Biochemist: The target is an ESAT-6-like protein from Paenibacillus: MTKIKINPEQLDEAAARFLACSQSNLDMAVELKAIIDGMSGEWEGVTRERFYQSYTGSHEQLQSVSETLKMIGEELKAISGRFRSADESS
The starting nanobody, numbered sequentially along its chain, is: EVQLVESGGGLVQAGGSLRLSCAASGSISSFLEMGWYRQAPGKQRVVVASILLLILYLYSNSVKGRFTISRDNAKNTVYLQMNSLKPEDTAVYYCWLQKNRSEEYWGQGTQVTVSS

The predicted pose of the binder on its target:
Amino acid sequence: MTKIKINPEQLDEAAARFLACSQSNLDMAVELKAIIDGMSGEWEGVTRERFYQSYTGSHEQLQSVSETLKMIGEELKAISGRFRSADESS
Amino acid sequence: EVQLVESGGGLVQAGGSLRLSCAASGSISSFLEMGWYRQAPGKQRVVVASILLLILYLYSNSVKGRFTISRDNAKNTVYLQMNSLKPEDTAVYYCWLQKNRSEEYWGQGTQVTVSS
Repeated sequence: MTKIKINPEQLDEAAARFLACSQSNLDMAVELKAIIDGMSGEWEGVTRERFYQSYTGSHEQLQSVSETLKMIGEELKAISGRFRSADESS
Repeated sequence: EVQLVESGGGLVQAGGSLRLSCAASGSISSFLEMGWYRQAPGKQRVVVASILLLILYLYSNSVKGRFTISRDNAKNTVYLQMNSLKPEDTAVYYCWLQKNRSEEYWGQGTQVTVSS
């Protein structure tokens, strides 16, 4: 089983990457939703309803991924802060 | 609910070693972070070492090279091997497990006293 020793600086860098990826994924989700919403007035019938239902589920999954990446990034920063605080108090 | 029981503390001469154990009442493999904190007399509780996501190992600067955190998932136990102990390591040591942002568990603590 792999053990990886890291320090607060490496943790901050990883956190920044998670937060940036979260924002990028959210931006993509928002952009795609705007495109699809702009198309909804052009469609009618059962095919539109089936597509919209499938897309809505996919959009929710994209938002969930963004939230997860943000949560991980925020937790990594919190952990880094606890170790930095411990080092300052010693 | 998970209960944590620390053991292995005691009185030891400077330069000596102790091994702390933290037995959990449930599986530890699902926790985001597991670790050890300590609180010296008159000071705030601070982190000593932790395992994040089962594979990332972190140590405070004051213990690097002397302390080793480890885990045994089969026994639901987290360990802290403390070598080359110094009087400034004297503290109550607490086991801490965090499953998610709102769910964390603390042990009651075990006293470690290092005499010069």

Structural biologist: Every structure and effect here comes from computational prediction, with nothing measured.

Biochemist: L32F+L58N: good idea or bad idea for binding?

Structural biologist: Bad idea; predicted binding drops sharply, with no reliable complex. The binder's Leu32, in CDR1, rests against target Glu75, while Leu58, in CDR2, meets the target's Ile6, Leu11 and Phe83. Polar asparagine probably suits that hydrophobic patch poorly, but either mutation could be responsible.

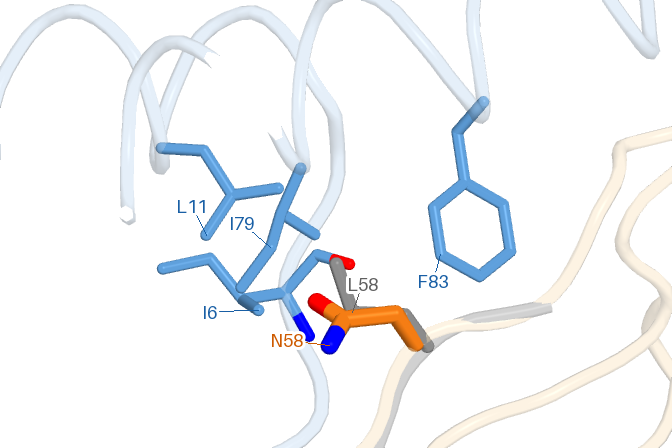
L58N beside target Ile6, Leu11, Ile79 and Phe83, with the old side chain gray, the new one orange and target residues blue. Here and below, any dashes link polar atoms that lie close in one sampled model; the description keeps to bonds found in a majority of the models.

Biochemist: I'd welcome your opinion on whether L58Y+Q98S pushes affinity up or down.

Structural biologist: Far down, by prediction, again without a trustworthy binding mode. The binder's Gln98, in CDR3, only grazes target Glu75 and Arg82. I suspect the tyrosine, which brings a large ring and a hydroxyl to leucine's hydrophobic site, though this pair cannot settle it.

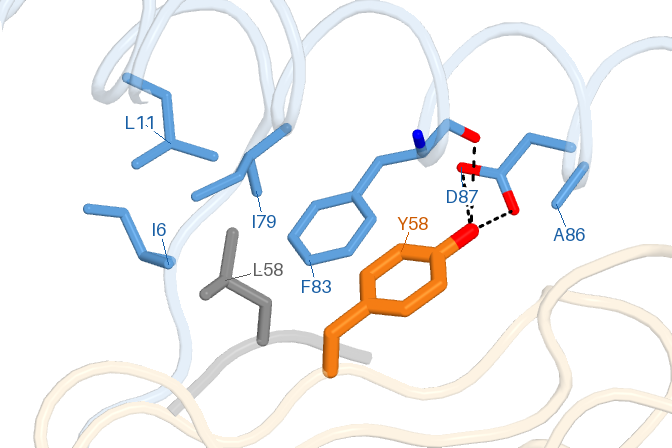
L58Y with target Ile6, Leu11, Ile79, Phe83, Ala86 and Asp87.

Biochemist: True or false: with Q98R+K99P, the binder no longer binds as well as the running best.

Structural biologist: False; it is predicted to bind better, and becomes the running best. The binder's new Arg98 forms a salt bridge with target Glu75, which may outweigh its proximity to the target's positive Arg82 and the loss of hydrogen bonds from binder Tyr37 and Tyr57. Neither lysine nor proline at 99 makes a lasting contact, but proline could stiffen the loop, so the credit stays with the pair.

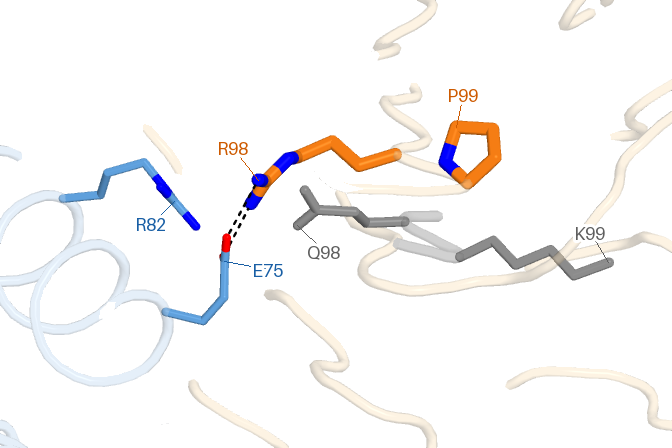
Q98R+K99P with target Glu75 and Arg82.

Biochemist: Does L58I strengthen or weaken the complex?

Structural biologist: Strengthens it, in the prediction, so we carry it forward. In the preceding design, the binder's Leu58 touches target Leu11, Ile79 and Phe83. Isoleucine keeps these and reaches Ile6 too, while binder Tyr57 regains its backbone hydrogen bond to Ile6. Isoleucine is the same size but branches nearer the backbone, which favors an extended strand and may fit this patch more closely.

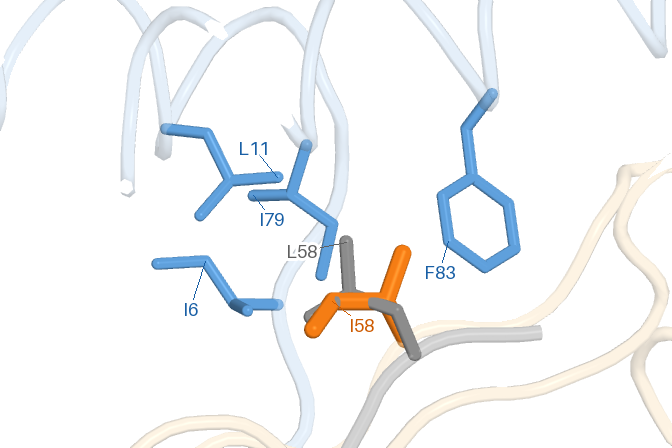
L58I among target Ile6, Leu11, Ile79 and Phe83.

Biochemist: And I58W, good idea or bad?

Structural biologist: Bad; expected binding falls a long way. Tryptophan still touches target Ile6 and Phe83 but loses isoleucine's contacts with Leu11 and Ile79. Hydrophobicity alone is evidently insufficient, and the broad, rigid ring is probably too large to settle in.

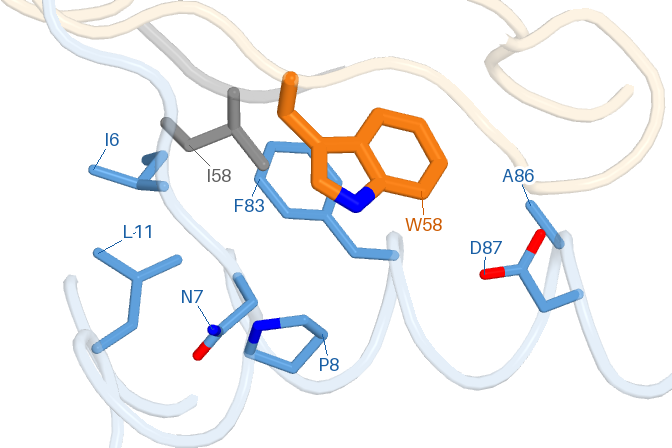
I58W with target Ile6, Asn7, Pro8, Leu11, Phe83, Ala86 and Asp87.

Biochemist: Would you say I55V moves affinity up or down?

Structural biologist: Neither direction, the prediction suggests, and Ile55 stays. This CDR2 residue hydrogen-bonds to target Ile4, backbone to backbone, and valine does likewise. A slightly shorter side chain with the same branching seems to serve equally well.

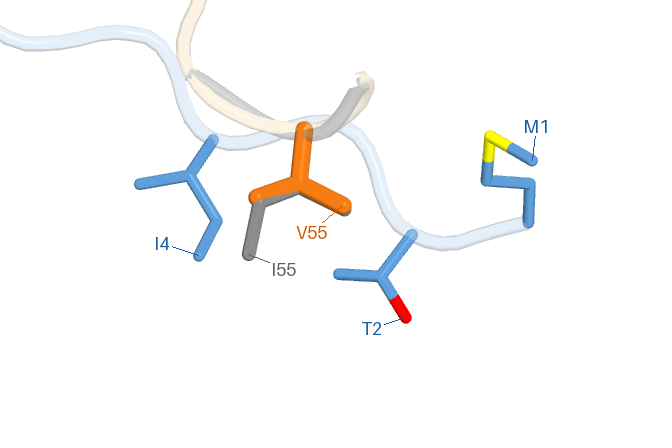
I55V near target Met1, Thr2 and Ile4.

Biochemist: True or false: Y57T leaves the binder binding less well than the running best.

Structural biologist: True, far less well as modelled. The binder's Tyr57, in CDR2, lies against target Lys3 and Lys5, and its backbone bonds to Ile4 and Ile6. Threonine keeps those bonds and the Lys3 contact but loses Lys5, and binder Ile58 slips off target Ile79. The ring probably gives the long lysine side chains a surface that threonine cannot supply.

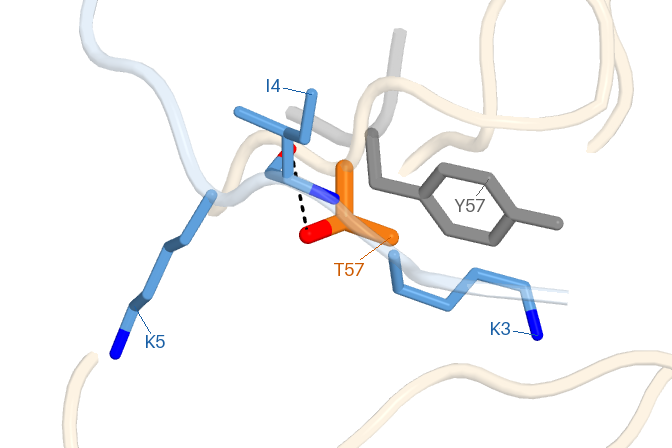
Y57T with target Lys3, Ile4 and Lys5.

Biochemist: Does L53V+Y57W make the complex stronger or weaker?

Structural biologist: Much weaker by prediction, with no dependable arrangement of the two proteins. The binder's Leu53, in CDR2, only brushes target Ile72, whereas Tyr57 is closely engaged. Tryptophan may be too bulky there despite being aromatic, but I cannot separate its effect from the valine's.

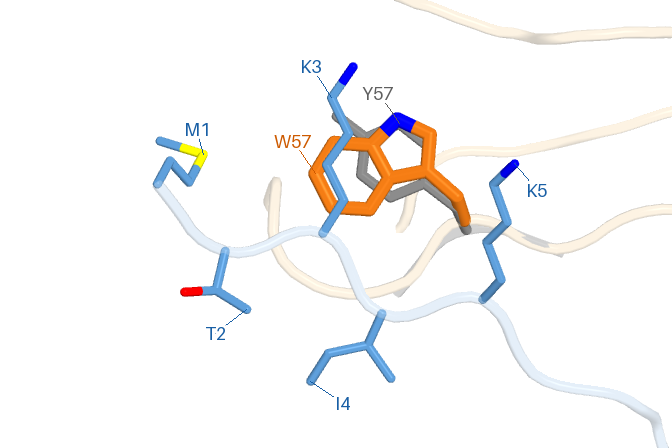
Y57W with target Met1, Thr2, Lys3, Ile4 and Lys5.

Biochemist: Is Y57V+R101K a good or a bad idea for binding?

Structural biologist: A bad one, with a large predicted drop. Val57 keeps tyrosine's target partners, including both lysines, so those contacts explain little. The binder's Arg101, in CDR3, forms salt bridges with target Glu74 and Glu75, while lysine retains only a contact with Met71. Arginine's longer, forked side chain may span the two acids better, although valine's smaller surface could also contribute.

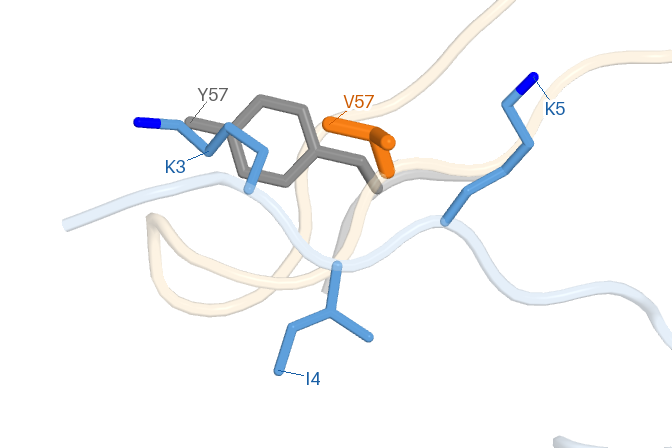
Y57V with target Lys3, Ile4 and Lys5.

Biochemist: What's your view of I55M+R101F: affinity up or down?

Structural biologist: Down, as computed. The binder's Met55 preserves the backbone bond to target Ile4. Phe101 still lies against target Met71 and Glu75, but an uncharged ring cannot make arginine's salt bridges. Binder Ile58 also loses target Leu11 and Ile79. The missing charge is a plausible cause, though methionine is not cleared.

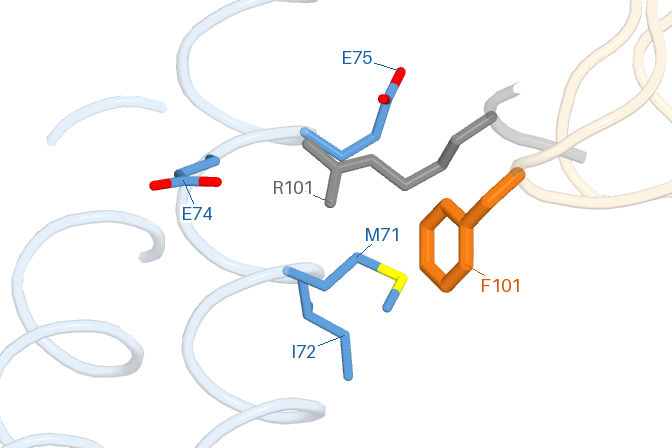
R101F with target Met71, Ile72, Glu74 and Glu75.

Biochemist: True or false: with S30N+L32N, binding falls below that of the running best.

Structural biologist: True, and far below in the prediction. Binder position 30, in CDR1, has no persistent target contact as either serine or asparagine. At 32, asparagine gives up leucine's contact with target Glu75. Leucine may cover the glutamate's nonpolar stem or support the loop, but both mutations remain suspects.

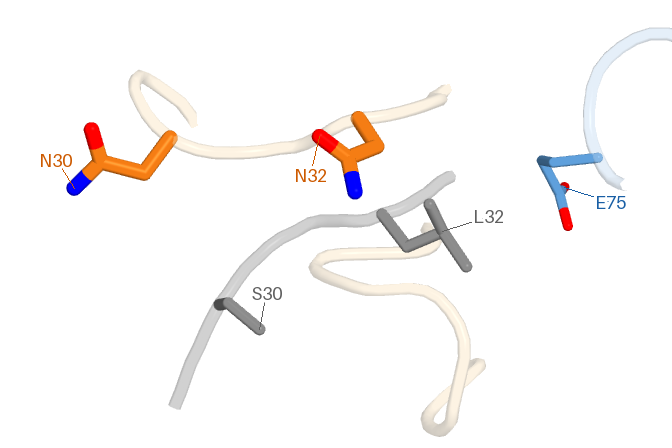
S30N+L32N with target Glu75.

Biochemist: Does L52I+I55V strengthen or weaken the complex?

Structural biologist: It does neither, as modelled, so the running best stands. The binder's Leu52, in CDR2, touches target Glu75 and Ile79; isoleucine keeps Ile79 and trades Glu75 for Leu11. Val55 again holds its backbone bond. Binder Ile58 loses target Ile79 here too, so that loss alone need not be costly. These similar aliphatic side chains seem able to redistribute their contacts.

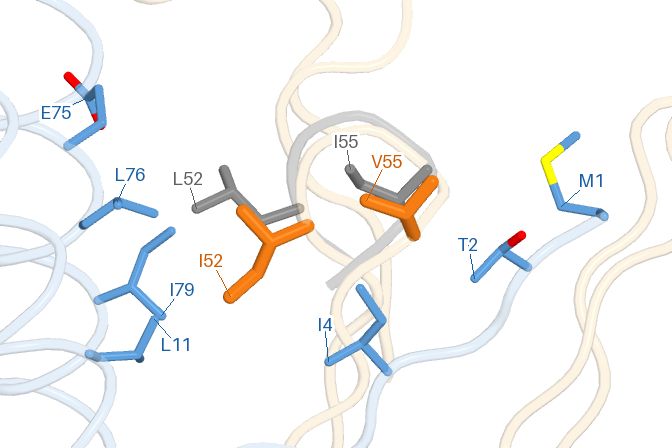
L52I+I55V with target Met1, Thr2, Ile4, Leu11, Glu75, Leu76 and Ile79.

Biochemist: How about S50H+L53F, good idea or bad?

Structural biologist: Bad; predicted binding is much poorer. In CDR2, His50 touches target Phe83 as serine does, and Phe53 reaches target Leu76 where leucine only skims Ile72. Meanwhile, binder Ile58 leaves target Ile79 for Asn7 and Pro8. Two larger side chains may crowd the interface, but the contacts do not clearly explain so large a drop.

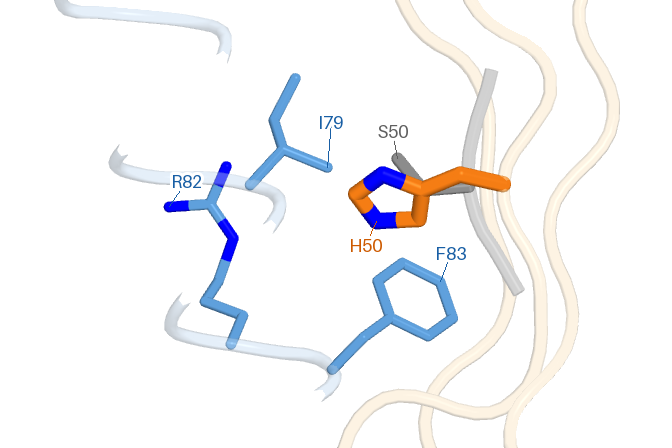
S50H with target Ile79, Arg82 and Phe83.

Biochemist: In your opinion, does I58Y push affinity up or down?

Structural biologist: Steeply down in the prediction, which finds no credible complex. This time tyrosine is the only mutation, so it suffices to disrupt the binder's fit against target Ile6, Leu11, Ile79 and Phe83. Together with the tryptophan variant, that suggests this patch has little room for a large ring.

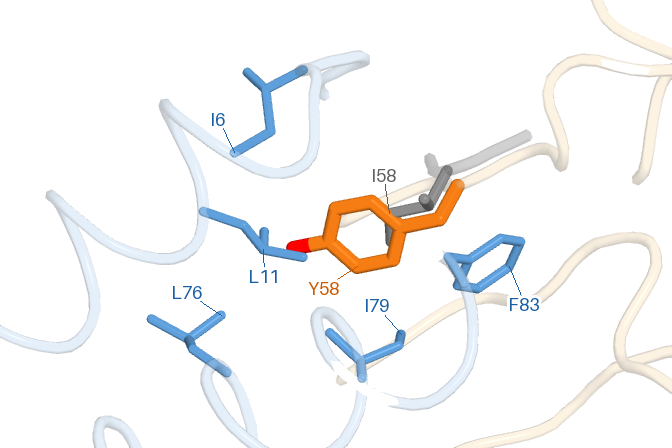
I58Y with target Ile6, Leu11, Leu76, Ile79 and Phe83.

Biochemist: True or false: with W96D+S102A, the binder no longer matches the running best.

Structural biologist: False; it is expected to bind better, and becomes the new running best. In the binder's CDR3, Trp96 only grazes target Arg82, and neither Asp96 nor either residue at 102 holds a target contact. Framework Tyr37 regains its hydrogen bond to Arg82. Removing the bulky ring may make room, and aspartate may offer favorable charge nearby, though no salt bridge appears. That hydrogen bond also turns up in poorer variants, so the gain is only partly explained and belongs to the pair.

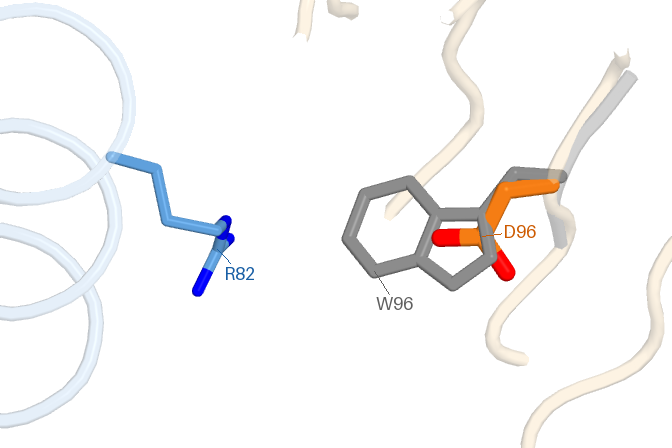
W96D with target Arg82.

Biochemist: Does I55W strengthen or weaken the complex?

Structural biologist: Weakens it greatly, by prediction. The binder's Ile55 now touches target Thr2 as well as bonding to Ile4, and tryptophan keeps neither interaction. Its neighbors suffer too: Leu56 loses target Ile4, and Tyr57 loses both backbone bonds. Since valine and methionine preserve the bond at 55, tryptophan's bulk probably pries the paired strands apart.

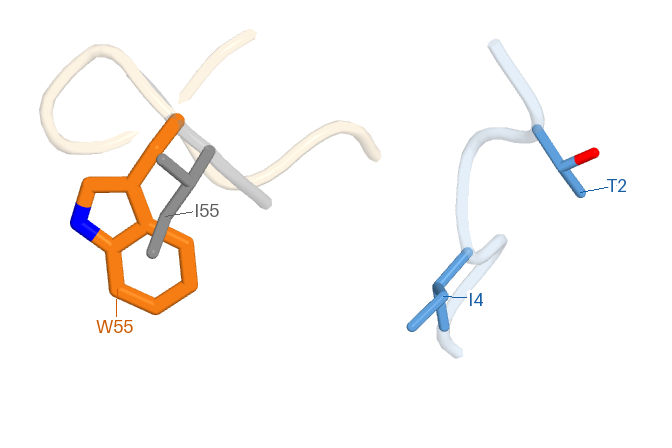
I55W with target Thr2 and Ile4.

Biochemist: R101L: good idea or bad idea?

Structural biologist: Bad idea; computed binding drops heavily. Leucine keeps contact with target Met71 and Glu75 and adds Ile72, but forfeits the salt bridges to Glu74 and Glu75. Binder Ile58 also loses target Leu11 and Ile79. This variant isolates position 101, and suggests that extra hydrophobic contact cannot replace arginine's charge pairing.

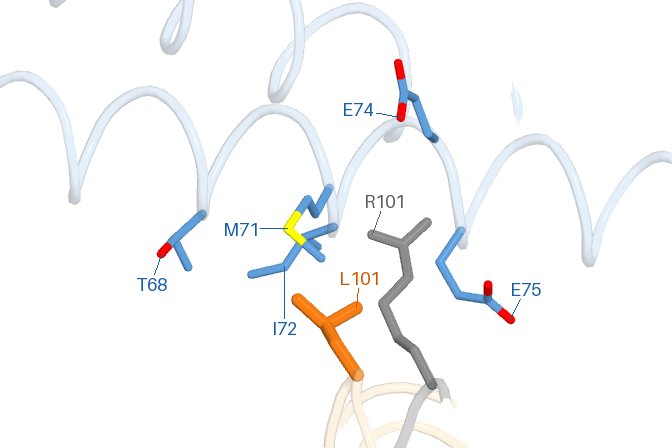
R101L with target Thr68, Met71, Ile72, Glu74 and Glu75.

Biochemist: Which design comes out best overall?

Structural biologist: The one carrying L58I+W96D+Q98R+K99P+S102A, which has a confidently modelled interface and is predicted to bind far better than the start. Its sequence is: EVQLVESGGGLVQAGGSLRLSCAASGSISSFLEMGWYRQAPGKQRVVVASILLLILYIYSNSVKGRFTISRDNAKNTVYLQMNSLKPEDTAVYYCDLRPNRAEEYWGQGTQVTVSS

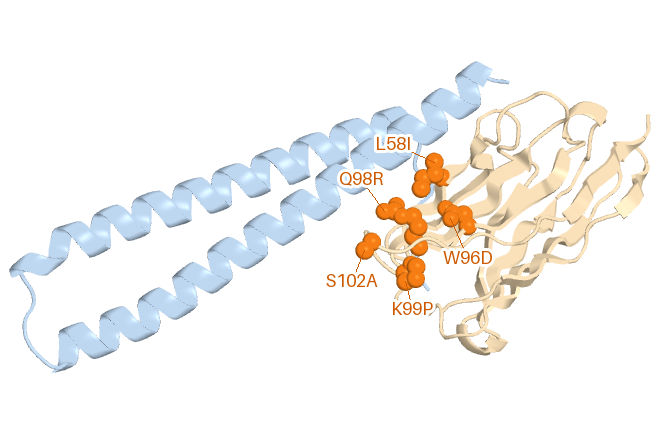
The whole final complex, with the target pale blue, the binder pale orange and side chains that differ from the start as orange spheres.

Biochemist: So what does this target want from a binder?

Structural biologist: The predictions favor a CDR2 strand that pairs its backbone with target Ile4 and Ile6. Along it, they favor isoleucine or valine at binder position 55, tyrosine at 57 against target Lys3 and Lys5, and isoleucine at 58 against target Ile6, Leu11, Ile79 and Phe83. Leucine or isoleucine suits binder position 52, beside target Ile79.

At the target's Glu74 and Glu75, they favor arginine: the binder's Arg101 bridges both, and Arg98, introduced with Pro99, adds a bridge to Glu75. Asp96 and Ala102 help as a pair. Binder Glu33 and Tyr37 engage target Arg82, and framework Val46, Val47 and Asn61 cover the target from Arg82 to Asp87, though those binder positions are untested.

The predictions argue against large rings at binder positions 55 and 58, threonine at 57, and giving up Arg101. Less certainly, since those mutations come in pairs, they favor keeping the binder's Leu32, Ser50 and Leu53.